How can two helices grip a protein surface where polar, charged and greasy side chains lie close together? Covering a polar group means stripping away its water, a cost that new interactions must repay. Our target is a single-stranded DNA-binding protein from a marine sediment metagenome.

Target sequence: MPIYLNNVTIGGYLVKDPDGSPTKNGLPRAKFIVAVNNPAKKKPDYIRCVAWGERAGQIARYAEKGQGIIVVGELTTTTWPDKHGMNHTTTEIVVEKFNLVGDRPTRVKPGEASVLRPTPPITAE

Starting minibinder, 67 residues: PFYRFRYYLRLYIRIMRSLFRVRRRRNNGGGDAEEEERELEQELQQLGREMQQAFQEELQEELRELQ

Structure prediction before any mutation:
């Protein structure tokens, strides 16, 4: 029996707003990039993610540039030839579950009325 | 009940109809049909995963409401 295990968990911050464009046939899809900071490195790792269906809708609606996010899913690769016959490979995480994480806890600035910022909804899958 | 599952099922049927049409064109030697066929097959594969997930989630919602 061939062995199969494909699960990845990352945490980081969105580089920019997700691309929530659906497929041509209307299947919901969201593409985004998570910057994962490794304190042993000078630069973050930039990890491409794709979500489908309900998760795509939730990410496109609630996540924005700078948002903290935890992603659980599986790695996938896609290979396609360009017009010169050269193959290109893209690796992405297909999102199974995600949590949006606030960058800051609720706080009050001096001289302001107390304003509590709501945490984005936690999406369970 | 099962609103998300039913929505994805309707989409699945629509894509399946398109795939059948594309496969007929592929059999007539249309090169564009092969690429379109692959794209439709990939969408159906992902949509199948979404349908299964939606059914499981909505079933749990229905079971909770029976208490």
């Amino acid at each position: 029996m061939p062995i199969y295990l494909n699960n990845v968990t990352i945490g980081g911050y969105l580089v920019k707003d997700p691309d929530g464009s659906p497929t041509k046939n209307g299947l919901p899809r969201a593409k985004f990039i998570v910057a994962v900071n490794n304190p042993a490195k000078k630069k973050p790792d930039y990890i491409r993610c794709v979500a489908w269906g309900e998760r795509a809708g939730q990410i496109a609606r609630y996540a924005e540039k700078g948002q903290g996010i935890i992603v659980v899913g599986e790695l996938t690769t896609t290979t396609w030839p360009d017009k010169h016959g050269m193959n290109h490979t893209t690796t992405e995480i297909v999102v199974e579950k995600f949590n949006l994480v606030g960058d800051r806890p609720t706080r009050v600035k001096p001289g302001e009325a107390s304003v509590l910022r709501p945490t984005p909804p936690i999406t369970a899958e | 009940p099962f609103y998300r599952f039913r929505y994805y099922l309707r989409l699945y049927i629509r894509i399946m109809r398109s795939l059948f049409r594309v496969r007929r064109r592929r059999n007539n030697g249309g090169g564009d049909a092969e690429e379109e066929e692959r794209e439709l097959e990939q969408e159906l594969q992902q949509l199948g995963r979404e349908m299964q997930q939606a059914f499981q989630e909505e079933l749990q919602e229905e079971l909770r409401e029976l208490q």

Nothing here is measured; every structure and outcome is a computed prediction. Each step mutates the baseline, meaning the best binder so far.

Is I15→L, in the binder's first helix, predicted to improve on the baseline?

Prediction: No, roughly equal, so isoleucine stays. Either isomer rests against target N25. Elsewhere, binder E57 replaces E50 in a salt bridge to target R55.

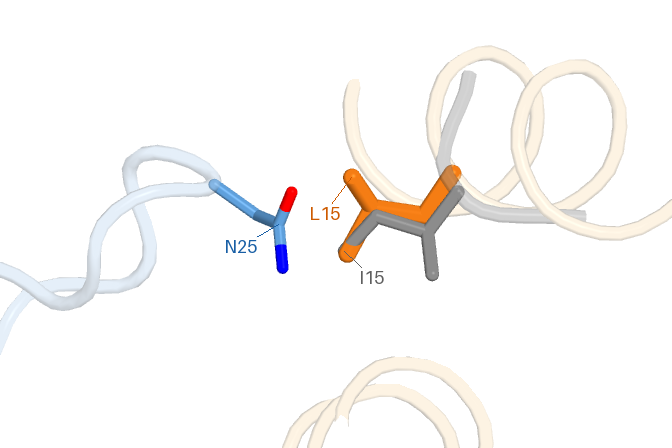
I15→L beside target N25, with the old side chain gray, the new one orange and target residues blue. Throughout, dashed lines are the polar contacts of just the one model drawn; some don't hold up in repeat predictions, and the text doesn't count them.

E50→M, in the second helix: good idea or bad idea for binding?

Prediction: Neither, really; modelled binding holds steady. Glutamate lies against target W52 and G53 and pairs with R55. Methionine contacts target L27 and G53, while binder Q46 loses its hydrogen bond to target W52. Nonpolar packing may offset the lost polar interactions.

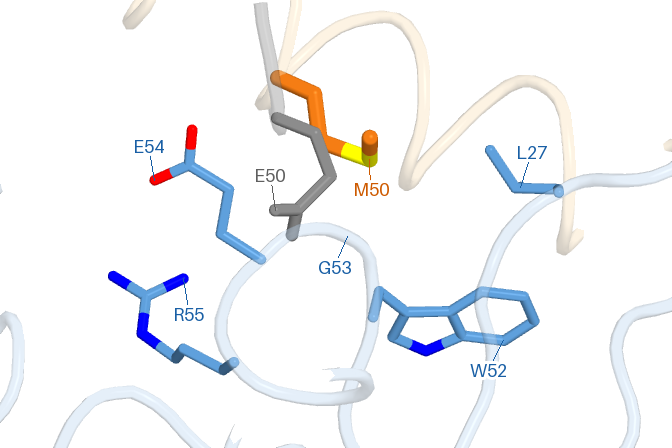
E50→M among target L27, W52, G53 and R55.

Would the design bind better or worse after E43→S, in the second helix?

Prediction: Worse, apparently. Glutamate nestles against target T23 and N25, hydrogen bonding to both, whereas the serine variant cannot be placed with confidence. Serine is probably too short to reach that loop.

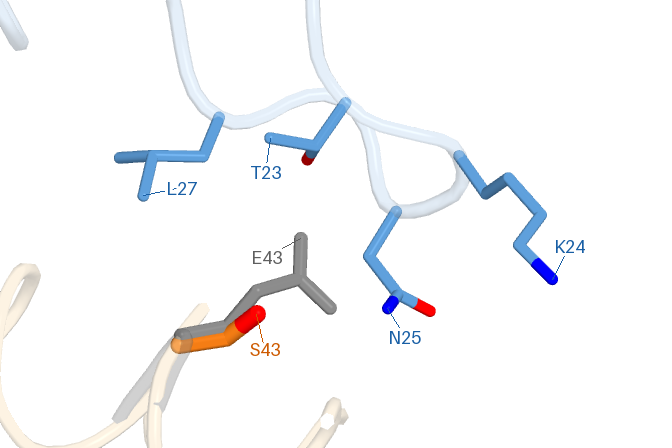
E43→S overlaid on the earlier pose, near target T23, N25 and L27.

Would you expect E50→H to destabilise the complex?

Prediction: Yes, it is likely destabilised, and no reliable binding arrangement emerges. Histidine lacks the negative charge that pairs with target R55. Since methionine manages without that charge, the rigid ring is the likelier problem.

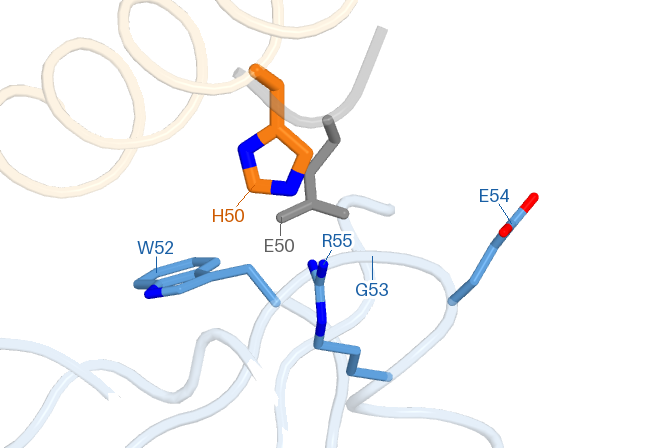
E50→H beside target W52, G53, E54 and R55.

Is L47→D, in the second helix, expected to beat the baseline?

Prediction: No, it falls far behind. Leucine sits against target L27, and with aspartate the binder's position becomes uncertain. Pressing a carboxylate against hydrocarbon presumably costs hydration and returns little.

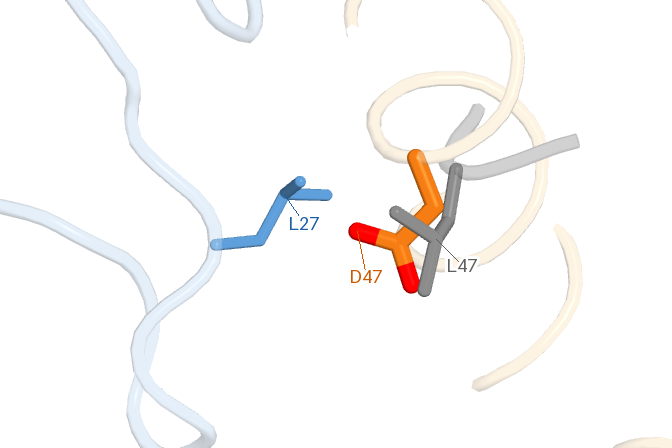
L47→D superimposed on the earlier pose, beside target L27.

What about L11→I, in the first helix: good idea or bad?

Prediction: Good idea; computed affinity rises, and this becomes the baseline. Isoleucine keeps leucine's contacts with target N25 and L27, while binder Y8 gains packing against target L27, and binder R14 against target N25. Branching nearer the backbone may let these neighbours settle around the loop.

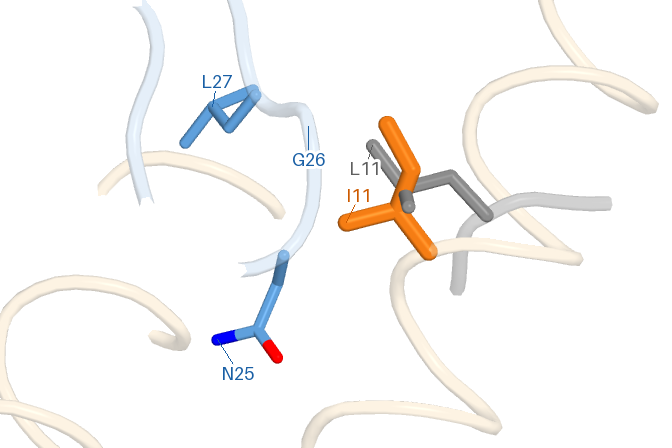
L11→I against target N25, G26 and L27.

Would binding be better or worse after E50→Y?

Prediction: Much worse, with no dependable pose. A bulky aromatic ring may simply not fit where glutamate lies against target W52 and G53, and it cannot replace the salt bridge to R55.

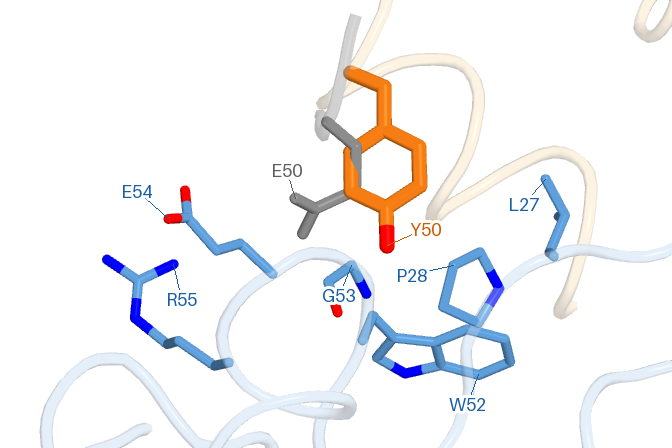
E50→Y among target L27, P28, W52, G53 and R55.

Should we expect I15→K to destabilise the complex?

Prediction: Yes, likely severely. Isoleucine leans on target N25, but the lysine variant finds no convincing placement. Given that leucine is tolerated, a long, charged side chain seems unwelcome here.

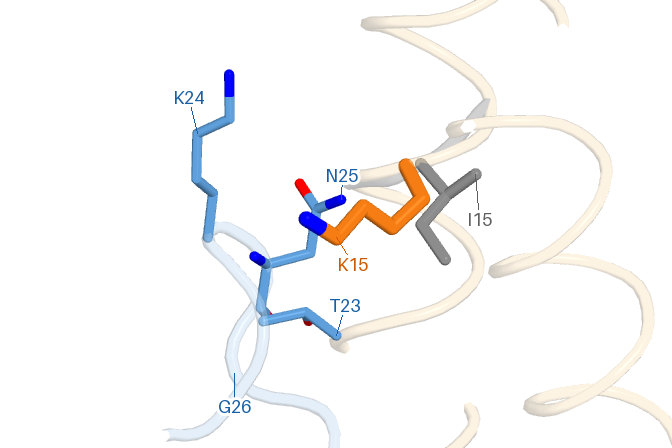
I15→K laid over the earlier pose, near target T23, K24, N25 and G26.

Is Y7→N, in the first helix, predicted to be an improvement?

Prediction: No, about level, so tyrosine stays. It hydrogen bonds to the backbone of target G26, whereas the shorter asparagine makes no lasting contact. The bridge from binder E50 to target R55 also disappears, suggesting that neither interaction is essential.

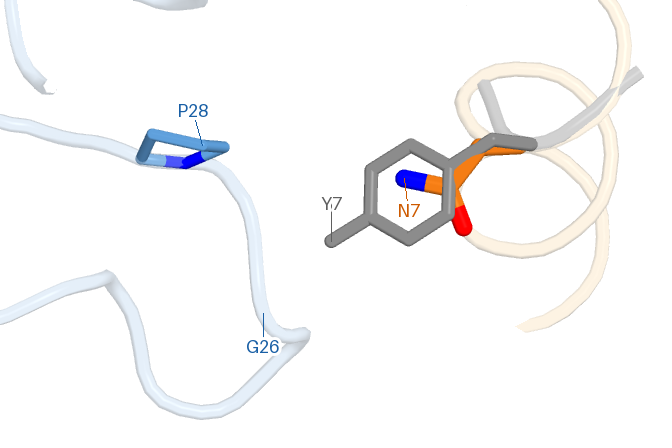
Y7→N near target G26 and P28.

L40→H, in the second helix: good or bad for binding?

Prediction: Bad; modelled binding drops sharply, leaving no trustworthy pose. Leucine only grazes target N25, so its contacts do not explain a loss this large. It might help hold the binder's helices together.

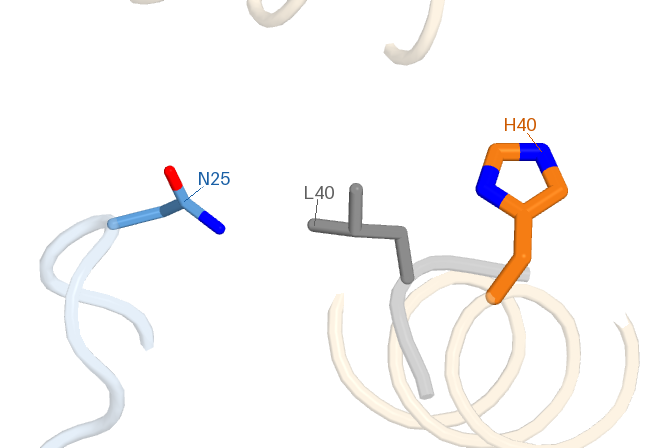
L40→H overlaid on the earlier pose, beside target N25.

Would the design bind better or worse with E50→N?

Prediction: Worse, it seems. Asparagine keeps the contact with target W52 but gives up G53 and the R55 salt bridge. Binder Q53 also loses its hydrogen bond to target R55, although binder E43 gains contact with target L27. Taken together, the substitutions suggest that position 50 needs length and flexibility more than charge.

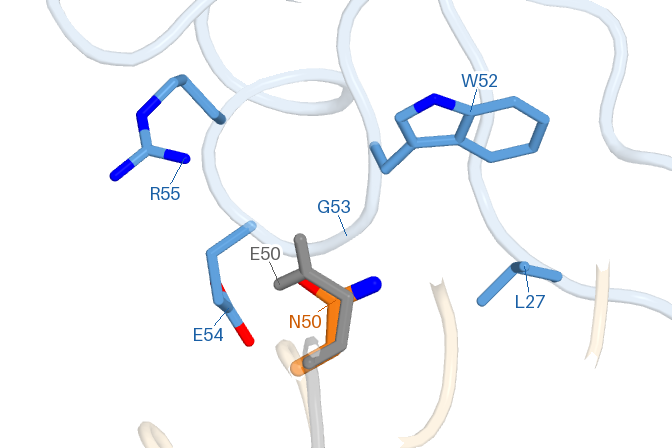
E50→N among target L27, W52, G53 and R55.

Would you expect R14→Q, in the first helix, to weaken the complex?

Prediction: Yes, probably by a lot. Arginine lies along target N25 and hydrogen bonds to its backbone; with glutamine, the docking is unresolved. Glutamine can donate hydrogen bonds too, so arginine's reach or charge may be what matters.

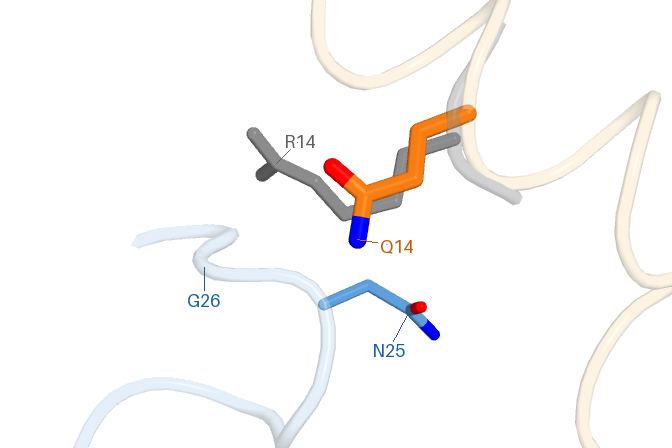
R14→Q beside target N25 and G26.

Is I11→R predicted to improve on the baseline?

Prediction: No, it is a major setback. Isoleucine fits against target N25 and L27, while the arginine variant has no credible pose. A spot that accepts leucine and isoleucine probably offers a large cation too little room or water.

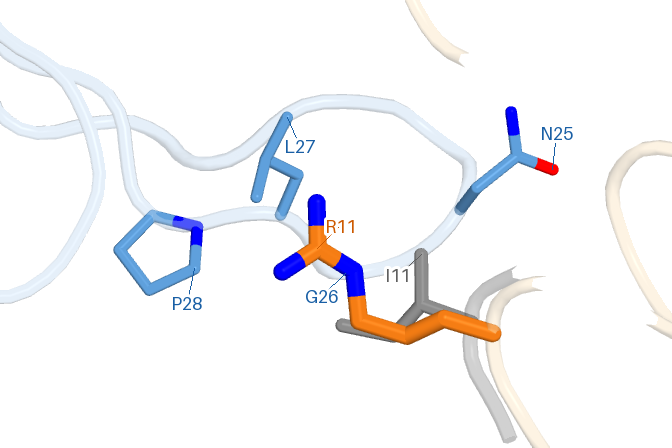
I11→R superimposed on the earlier pose, near target N25, G26, L27 and P28.

And R38→A, in the second helix: good idea or bad?

Prediction: Very good; computed affinity rises greatly, giving a new baseline. Arginine has no persistent target contact, and alanine merely brushes target T78, T79 and W80. But look at the rest of the binder: E34 now meets target P81, E35 meets target W80, and S18 hydrogen bonds to target N25. Removing a long side chain plausibly lets the helix approach the target's strand, outweighing the lost links from binder E50 and Q53 to target R55.

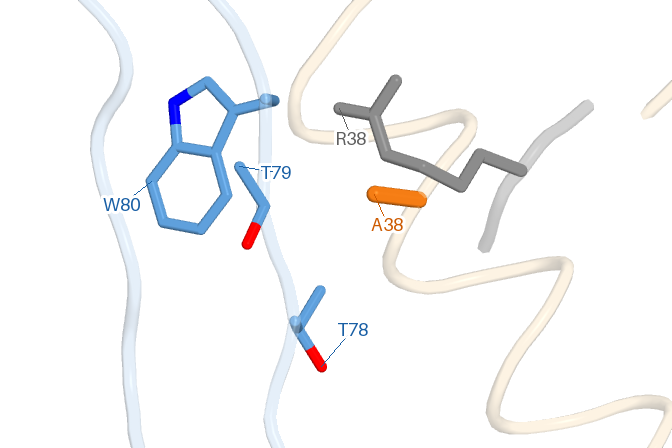
R38→A facing target T78, T79 and W80.

Would binding be stronger or weaker after Q46→M, in the second helix?

Prediction: Neither; it should be similar, so glutamine stays. Both side chains rest on target W52, whose ring seems content with a polar or nonpolar partner of this length.

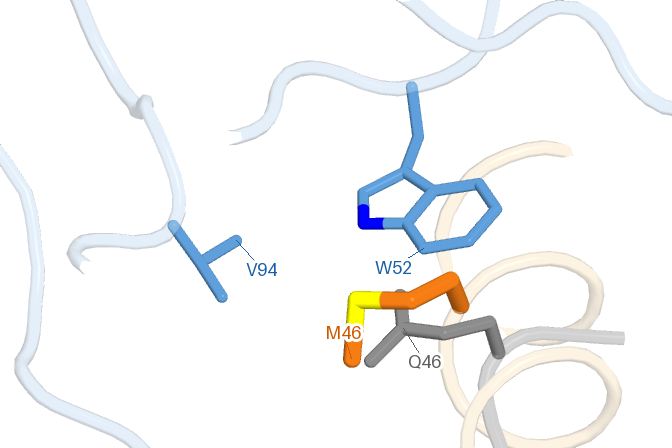
Q46→M near target W52 and V94.

Would you expect L47→A to destabilise the complex?

Prediction: No, it is likely stabilised, and the mutation joins the baseline. Alanine still contacts target L27, and binder E50 regains its bridge to target R55. Binder Y7 loses its hydrogen bond to the target G26 backbone, and binder I11 its contact with target N25. A smaller nonpolar group may let the binder seat itself more comfortably.

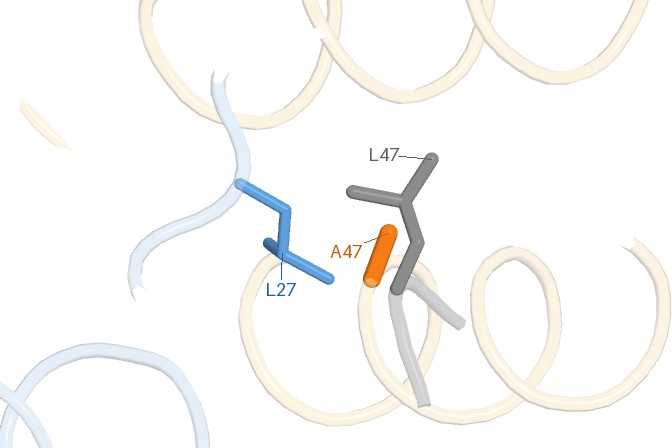
L47→A beside target L27.

Is A47→I expected to be an improvement?

Prediction: No, a step backward. Despite being larger than alanine, isoleucine only skims target L27, and the bridge from binder E50 to target R55 breaks. With leucine and aspartate also in mind, we can infer a preference for something small and uncharged.

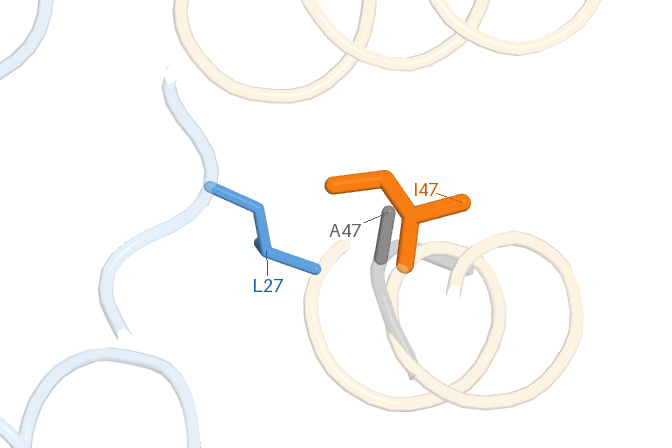
A47→I next to target L27.

I15→V: good idea or bad for binding?

Prediction: Neither; expected binding is about the same, and isoleucine stays. Valine preserves the contact with target N25. Binder E50 exchanges its bridge to target R55 for packing against W52, and binder I11 loses touch with target G26. Position 15 seems to care more about nonpolar character than exact shape.

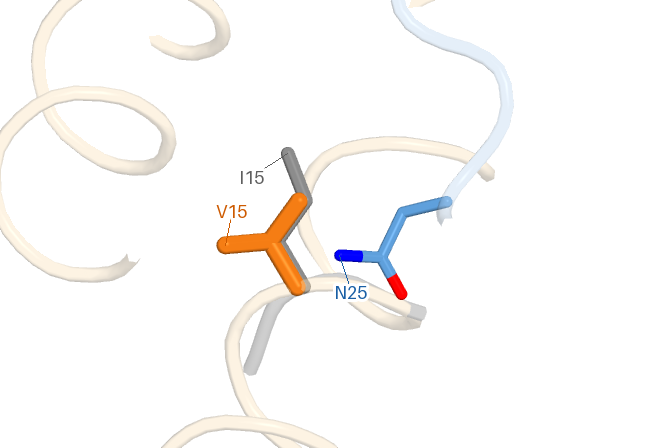
I15→V beside target N25.

The best design overall is L11→I/R38→A/L47→A, predicted to bind far better than the starting design, with a confidently modelled interface.

Final sequence: PFYRFRYYLRIYIRIMRSLFRVRRRRNNGGGDAEEEEAELEQELQQAGREMQQAFQEELQEELRELQ

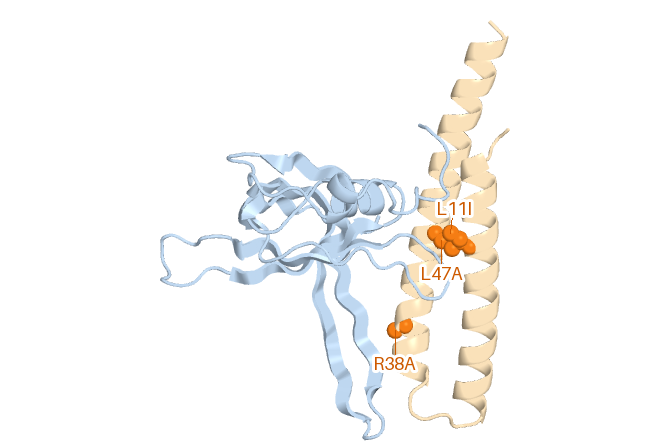
The final complex, with the target pale blue, the binder pale orange and the side chains from L11→I/R38→A/L47→A as orange spheres.

So what does this target want? The predictions favor a close fit around its loop from T23 to L27. On the binder, that means glutamate at 43 and arginine at 14 for far-reaching hydrogen bonds, isoleucine at 11, an aliphatic side chain at 15, a small alanine at 47, and leucine retained at 40. They also favor alanine at 38, apparently making room for nearby binder residues to meet target W80 and P81. Near target W52, binder positions 46 and 50 accept long, flexible side chains, and the salt bridge to target R55 appears optional.

The predictions argue against charge at binder positions 11, 15 and 47, rings or a shorter side chain at 50, shortening 14 or 43, histidine at 40, and a return to bulk at 38 or 47.